# Fitting a minibinder to a CYTH domain

How can a small protein cover an oily surface while also accommodating the charges around it? That is the problem posed by this site on a CYTH domain-containing protein from unclassified Candidatus Absconditabacteria, where nonpolar side chains from a helix and neighbouring strands lie among acidic and basic ones.

Target sequence: MAVEYETKVLNIDVEAVKQQLKELGAVFVGKKNFRRYVYDMNPPQAEKRMRLRTDGKITTLTIKHIVDRKAIDGVQEREVGVEDFDQMNTLLEQLDYRAKSYQENVRESFILGDCNLEVDSRPLIPAYLEIEGPNKEAVVEVLRKLSVSGEVTSENTTEVYKRYGINIKDYPTLSFS

Starting binder, 74 residues: MADEARRELFEFYKALAETLEERGLPMMLVPLRNPKTGRQRIGVRRYDNIDDPEERRRAFRREIKAFEELFLPR

Here is the predicted structure of the unmutated complex.
């Protein structure tokens, strides 16, 4: 569970990657369909944001408390489990919490050696692969074993969307439907 | 530090519950505990069948106390 290095591979052939993982003996962990709302606090507080997230089985409510933006570790998160995603969103809306964004993604997860791999599908962009491992050498070795075409990057999701000409701030809703 | 984080969550929950009660919405936040794993989470329940405002306020206070016990150390 110690993740020291991670990278993404953009523009992958999803079926080719999955076939290669199967041939390399990777363990398929599961497929999850994520949904999330992000809210401003009510009344608004510049230092706090709230996120309601589900994978269909586990739902959580997270409050991010930004302690000091100038400090290296200035973000603190508080998280609690929630029984039902839709019921909690309905309650929050009736209490005047306005969701500023709604997003979906699908994640298929695999384990190969000491690394976690995820094929991540998001609206409006091609699926990409994430690889996380205990060190750079482990991640690089997985990349070598996977004979995939694609662009390796350390960019975050916002930066990845920009590569495809999409500023996610212009999309309050990022859904497959 | 962990105590401070739990107090902040409790105060947030309490504020939500108080607003629900002030607005007369027939919903309550309830603490739930998985008896097998001990995992705790928040549920939403409708209390449409409690017509008496006094009884509803008492139920609300019981839920607040249960959440206090959930988030704050003894």
């Amino acid at each position: 569970m110690a993740v020291e290095y991670e990278t993404k591979v953009l523009n992958i052939d999803v079926e080719a990657v999955k076939q290669q993982l199967k041939e390399l003996g990777a363990v398929f962990v599961g497929k999850k369909n994520f949904r999330r709302y992000v809210y401003d606090m009510n009344p608004p507080q510049a230092e706090k944001r709230m996120r309601l997230r589900t994978d269909g089985k586990i739902t959580t409510l997270t409050i991010k408390h930004i302690v000091d933006r100038k400090a290296i570790d200035g973000v603190q998160e508080r998280e609690v489990g929630v029984e039902d995603f839709d019921q909690m969103n309905t309650l929050l809306e009736q209490l005047d919490y306005r969701a500023k964004s709604y997003q979906e993604n699908v994640r298929e997860s695999f384990i190969l050696g000491d690394c976690n791999l995820e094929v991540d599908s998001r609206p409006l962009i091609p699926a990409y692969l994430e690889i996380e491992g205990p060190n750079k050498e482990a991640v690089v070795e997985v990349l070598r074993k996977l004979s995939v075409s694609g662009e390796v990057t350390s960019e975050n999701t916002t930066e990845v969307y920009k590569r495809y000409g999409i500023n996610i701030k212009d999309y309050p809703t990022l859904s497959f439907s | 530090m962990a105590d401070e984080a739990r107090r902040e969550l409790f105060e947030f929950y309490k504020a939500l519950a108080e607003t629900l009660e002030e607005r007369g919405l027939p919903m309550m936040l309830v603490p739930l505990r998985n008896p097998k794993t001990g995992r705790q989470r928040i549920g939403v329940r409708r209390y449409d069948n409690i017509d008496d405002p006094e009884e509803r306020r008492r139920a609300f206070r019981r839920e607040i106390k249960a959440f206090e016990e959930l988030f704050l150390p003894r």

All structures here are computed, and each outcome is a prediction from a modelled interface rather than a measurement. Every step mutates the parent sequence, meaning the best design so far, and is judged against it.

## Step 1: L16F

Problem: Leu16, in the binder's first helix, rests against target Leu92, Leu95 and Tyr97. Does an aromatic ring serve better?

Solution: The mutation is predicted to be deleterious. Phenylalanine keeps those partners, but binder Phe12 loses target Tyr97, suggesting that the ring crowds its neighbour.

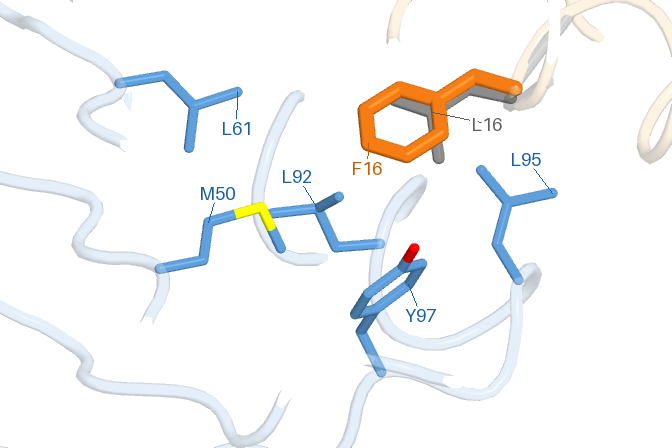
L16F near target Leu92, Leu95 and Tyr97, with the old side chain gray, the new one orange and target residues blue. Throughout, dashed lines are the polar contacts of just the one model drawn; a bond that most other predictions lack is treated as absent in the text.

## Step 2: F12H

Problem: Binder Phe12, one turn earlier, touches target Met41, Met50, Ile63 and Tyr97. Can histidine stand in?

Solution: The modelled interface deteriorates. Of those partners only Ile63 remains, probably because the smaller, more polar ring covers this greasy patch poorly.

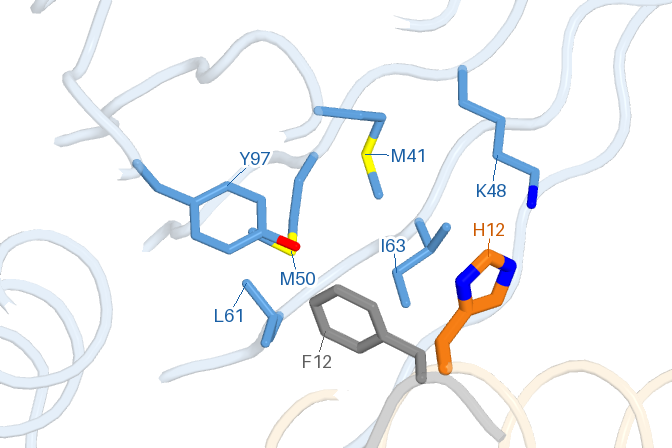
F12H among target Met41, Met50, Ile63 and Tyr97.

## Step 3: L20Y

Problem: Binder Leu20 meets Leu91 and Leu95 on the target helix. What does tyrosine do here?

Solution: It brings a large predicted loss, and the binder has no reliable placement. A long, rigid ring may not fit between the two helices.

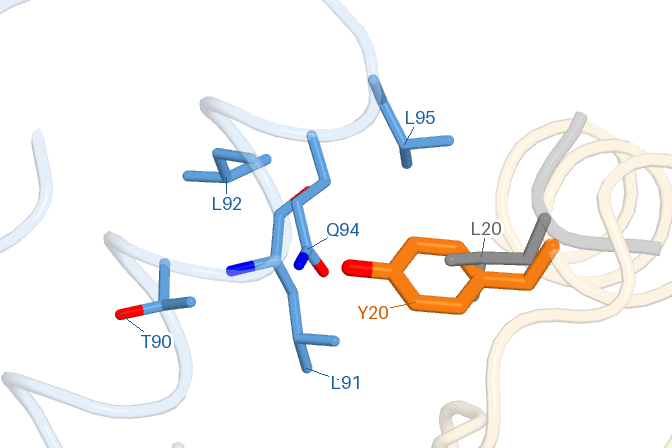
L20Y beside target Leu91 and Leu95.

## Step 4: A5W/E8Y/V44M

Problem: In the binder's first helix, Ala5 grazes target Arg78 and Glu8 forms a salt bridge with it. Val44, on the binder's second strand, contacts target Gln87, Met88 and Leu91. What if all three grow?

Solution: The variant is far inferior by the score, and its position on the target is uncertain. Added bulk or the removed charge could be responsible, but these mutations cannot be judged separately.

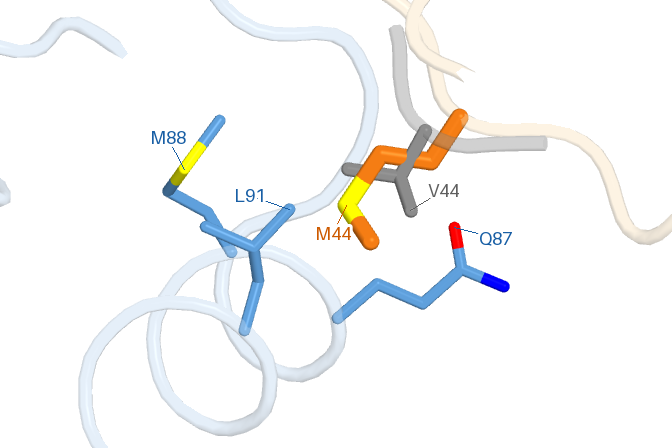
V44M beside target Gln87, Met88 and Leu91.

## Step 5: R23M

Problem: Arg23, in the binder's first helix, pairs with target Asp96 and hydrogen-bonds to the backbone of target Gln94. Will a long, uncharged side chain do?

Solution: This is a much poorer predicted binder, with no dependable model of the complex. Methionine can supply neither polar interaction, which likely explains the loss.

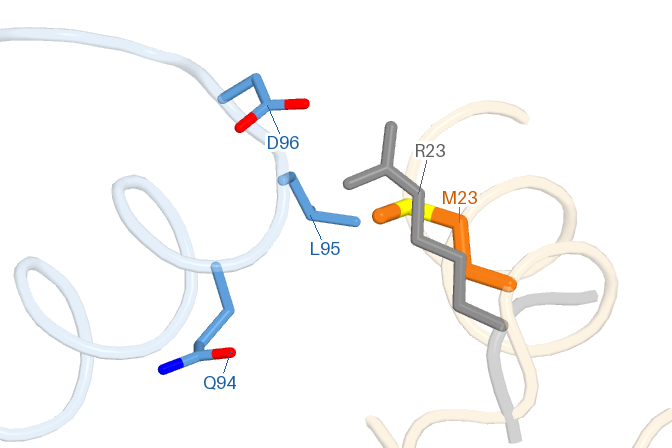
R23M near target Gln94 and Asp96.

## Step 6: E8K/L20R/R39E

Problem: Binder Glu8 pairs with target Arg78, binder Leu20 touches target Leu91 and Leu95, and binder Arg39, on the second strand, has no lasting partner. How does redistributing charge fare?

Solution: The combination is predicted to be strongly deleterious, and no convincing arrangement emerges. Lysine facing arginine and a charge among leucines are both plausible causes, though neither is isolated.

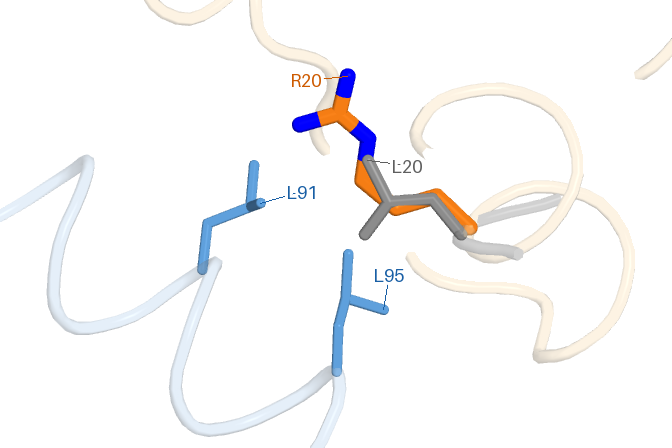
L20R near target Leu91 and Leu95, with the variant laid onto the parent's pose.

## Step 7: L9F

Problem: Leu9, in the binder's first helix, lies against Ile63 and Arg78 on the target's strands. What does phenylalanine change?

Solution: The modelled interface improves, and L9F enters the parent sequence. The ring keeps both partners and adds target Leu61 and Val80, apparently filling nonpolar space that leucine leaves open.

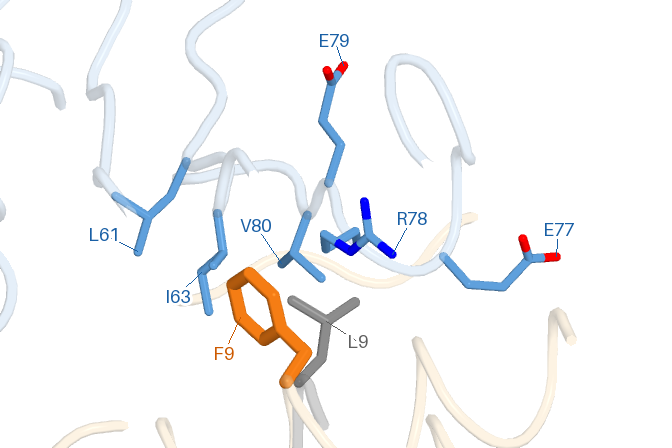
L9F among target Leu61, Ile63, Arg78 and Val80.

## Step 8: L16I/L29P/R41K

Problem: Binder Leu16 touches target Leu92, Leu95 and Tyr97. On the binder's strands, Leu29 meets target Leu91, and Arg41 lies along target Gly81, Val82 and Glu83. How do these three replacements fare together?

Solution: The result is a predicted loss. Binder Pro29 and Lys41 keep the same partners, but Ile16 exchanges its former ones for target Leu91. Binder Phe9 loses target Leu61 and Ile63, and binder Glu8 loses a salt bridge that the parent makes with target Lys48. The helix may have shifted, though no single mutation can be blamed.

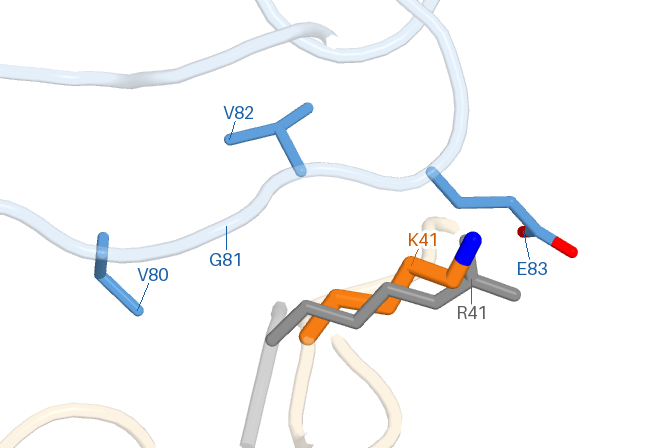
R41K along target Gly81, Val82 and Glu83.

## Step 9: F9E

Problem: Binder Phe9 touches target Leu61, Ile63, Arg78 and Val80. With that arginine so close, is glutamate a better match?

Solution: The modelled interface deteriorates sharply. Glutamate touches only Arg78, without forming a salt bridge, and binder Glu8 loses its own bridge to that residue. Position 9 seems to need nonpolar area more than charge.

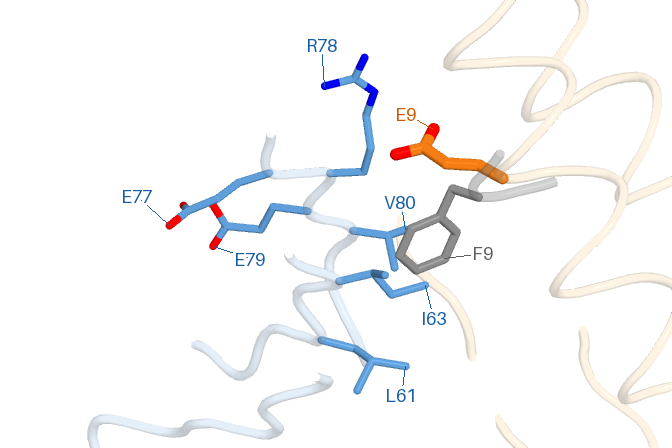
F9E near target Leu61, Ile63, Arg78 and Val80.

## Step 10: V44Q

Problem: Binder Val44 sits against target Gln87, Met88 and Leu91. Does glutamine suit this mixed setting?

Solution: The predicted loss is large, and the binder's location becomes uncertain. The space may require a compact nonpolar residue, which would also fit the result with methionine in step 4.

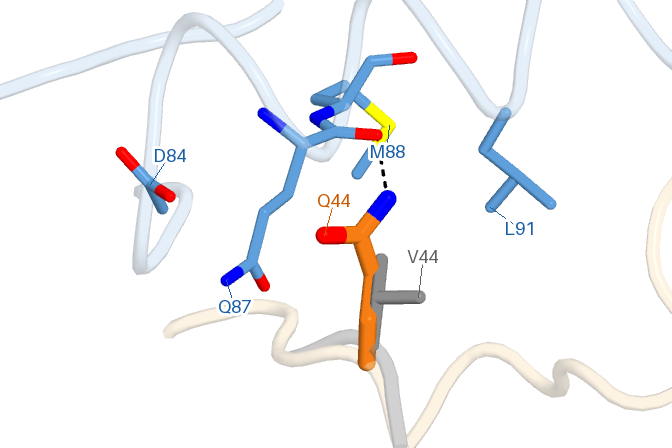
V44Q beside target Gln87, Met88 and Leu91.

## Step 11: E8L/L20V/L32E

Problem: Binder Glu8 now bridges to target Lys48 and Arg78 and hydrogen-bonds to target His65. Binder Leu20 touches target Leu91 and Leu95, while Leu32, on the binder's first strand, touches target Glu83. What follows from replacing all three?

Solution: The variant is a far poorer predicted binder and cannot be placed with confidence. It removes a polar network, shortens a nonpolar side chain and puts acid beside acid. Any of these could contribute.

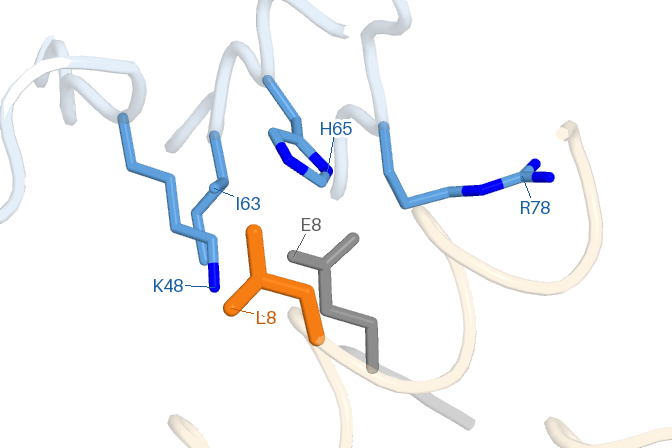
E8L near target Lys48, His65 and Arg78.

## Step 12: R41M

Problem: Binder Arg41 runs along target Gly81, Val82 and Glu83. Does its charge matter?

Solution: The mutation is predicted to be neutral, and the parent sequence stays. Methionine keeps the same contacts, suggesting that arginine contributes mainly through its hydrocarbon stem.

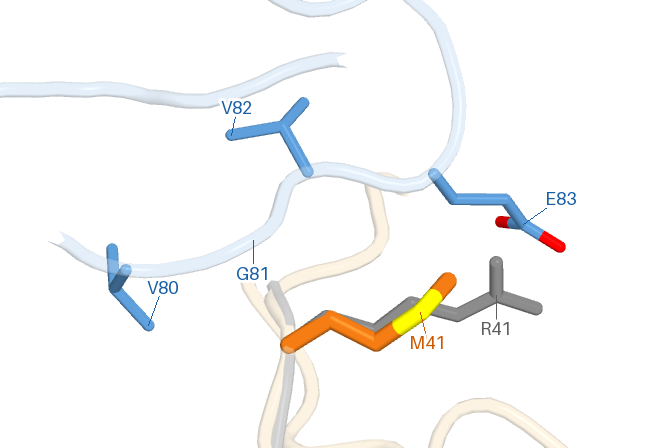
R41M along target Gly81, Val82 and Glu83.

## Step 13: R23K

Problem: Binder Arg23 engages target Asp96 and the backbone of target Gln94. Can lysine take its place?

Solution: The two are about equal by the score, so arginine stays. Lysine loses the backbone hydrogen bond but keeps the salt bridge. Taken with step 5, this points to positive charge as the important feature.

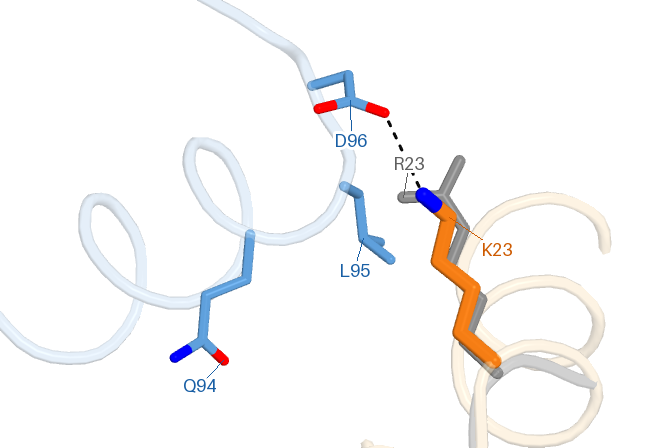
R23K near target Gln94 and Asp96.

## Step 14: Y13F

Problem: Tyr13, in the binder's first helix, makes no consistent contact with the target. What happens without its hydroxyl?

Solution: The change is predicted to be beneficial and is carried forward. Binder Phe13 settles against target Leu61 and Val80, perhaps because there is no longer a polar group to bury. Neighbours adjust too: binder Phe12 gains target Leu61 as Phe9 gives it up, and binder Ile42 loses target Val80.

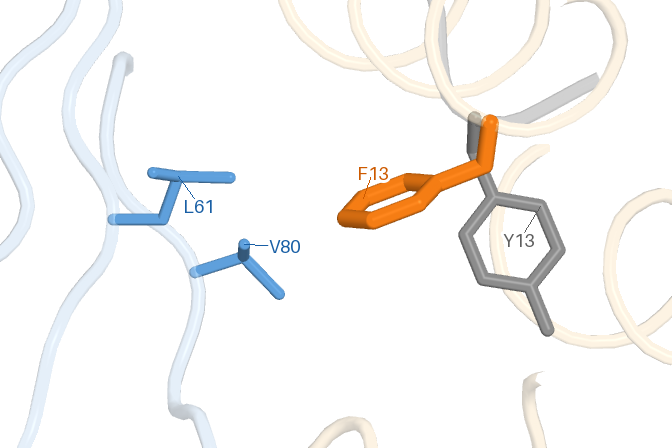
Y13F beside target Leu61 and Val80.

## Step 15: R45E

Problem: Arg45, on the binder's second strand, forms a salt bridge with target Glu83. What does reversing its charge do?

Solution: The variant is inferior by the score. Glutamate finds no stable partner, and binder Ile42 loses target Met88. Replacing attraction with repulsion is the likely cause.

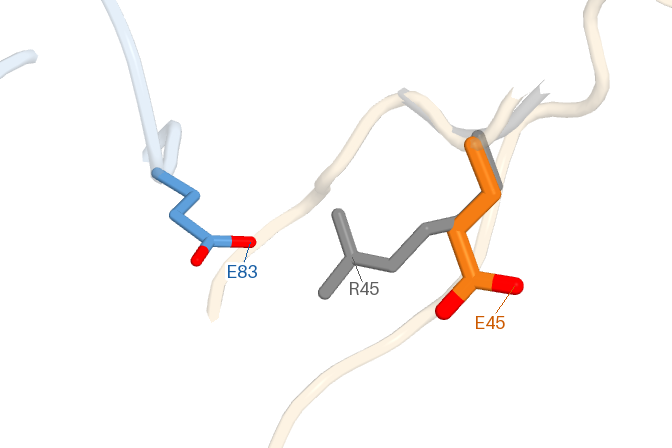
R45E near target Glu83.

## Step 16: A17S/R41M/I42V

Problem: Ala17, in the binder's first helix, has no regular target partner, and binder Arg41 lies along target Gly81, Val82 and Glu83. Binder Ile42 touches target Met88 and makes backbone hydrogen bonds with target Gly81 and Glu83. How do these mutations fare together?

Solution: They yield a predicted gain, and all three enter the parent sequence. Binder Ser17 still has no steady contact, binder Met41 keeps arginine's partners, and binder Val42 adds target Val82 while preserving isoleucine's interactions. Elsewhere, binder Met1 gains target Val80, but binder Phe12 and Leu16 shed some packing. The strands may fit more closely, although the contacts do not clearly explain the gain. R41M alone was neutral in an earlier parent, and the other two are not tested separately.

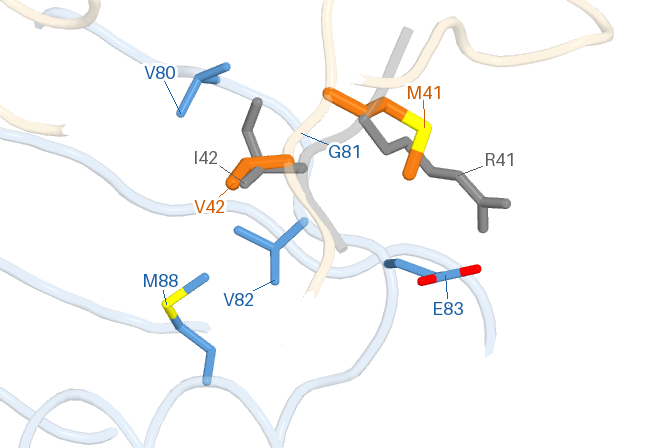
I42V and R41M along target Gly81, Val82, Glu83 and Met88.

## Step 17: Q40P

Problem: Gln40, on the binder's second strand, only brushes target Val80 and Gly81. What does proline do here?

Solution: The modelled interface is essentially unchanged, and the parent sequence stays. Proline makes the same glancing contact, so this side chain probably contributes little.

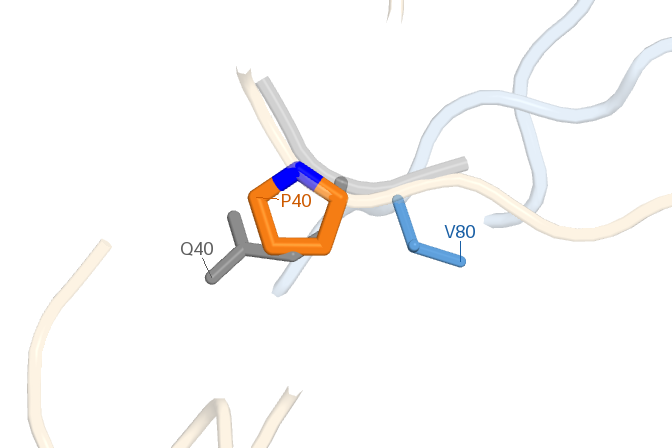
Q40P near target Val80.

## What this target wants

The best design is that of step 16, carrying L9F/Y13F/A17S/R41M/I42V. It is a far better predicted binder than the start, and its interface is modelled with confidence.

Final sequence: MADEARREFFEFFKALSETLEERGLPMMLVPLRNPKTGRQMVGVRRYDNIDDPEERRRAFRREIKAFEELFLPR

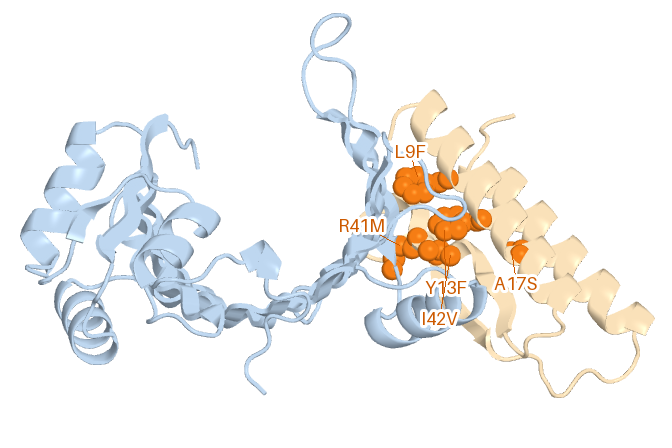
The final complex, with the target pale blue, the binder pale orange and side chains that differ from the start as orange spheres.

The predictions favor a first helix with aromatic residues facing the target's strands and leucines facing its helix. Phenylalanines at binder positions 9, 12 and 13 together cover target Met50, Leu61, Ile63, Val80 and Tyr97, and more polar residues fare worse at each position. Binder Leu16 and Leu20 meet the patch around target Leu95, where larger rings are disfavored.

On the binder's second strand, the models favor backbone pairing from position 42 to target Gly81 and Glu83, with compact nonpolar side chains at 42 and 44 against target Met88. Binder position 41 accepts arginine or methionine, and position 40 tolerates proline.

Around this core, the predictions favor complementary charges: arginine or lysine at binder position 23 for target Asp96, and arginine at 45 for target Glu83. Binder Glu8, facing target Lys48, His65 and Arg78, also looks worth keeping, although it is only ever changed alongside other residues. The changes to avoid, by these predictions, are polar groups in the oily core, extra bulk against the target helix, and removal or reversal of the paired charges.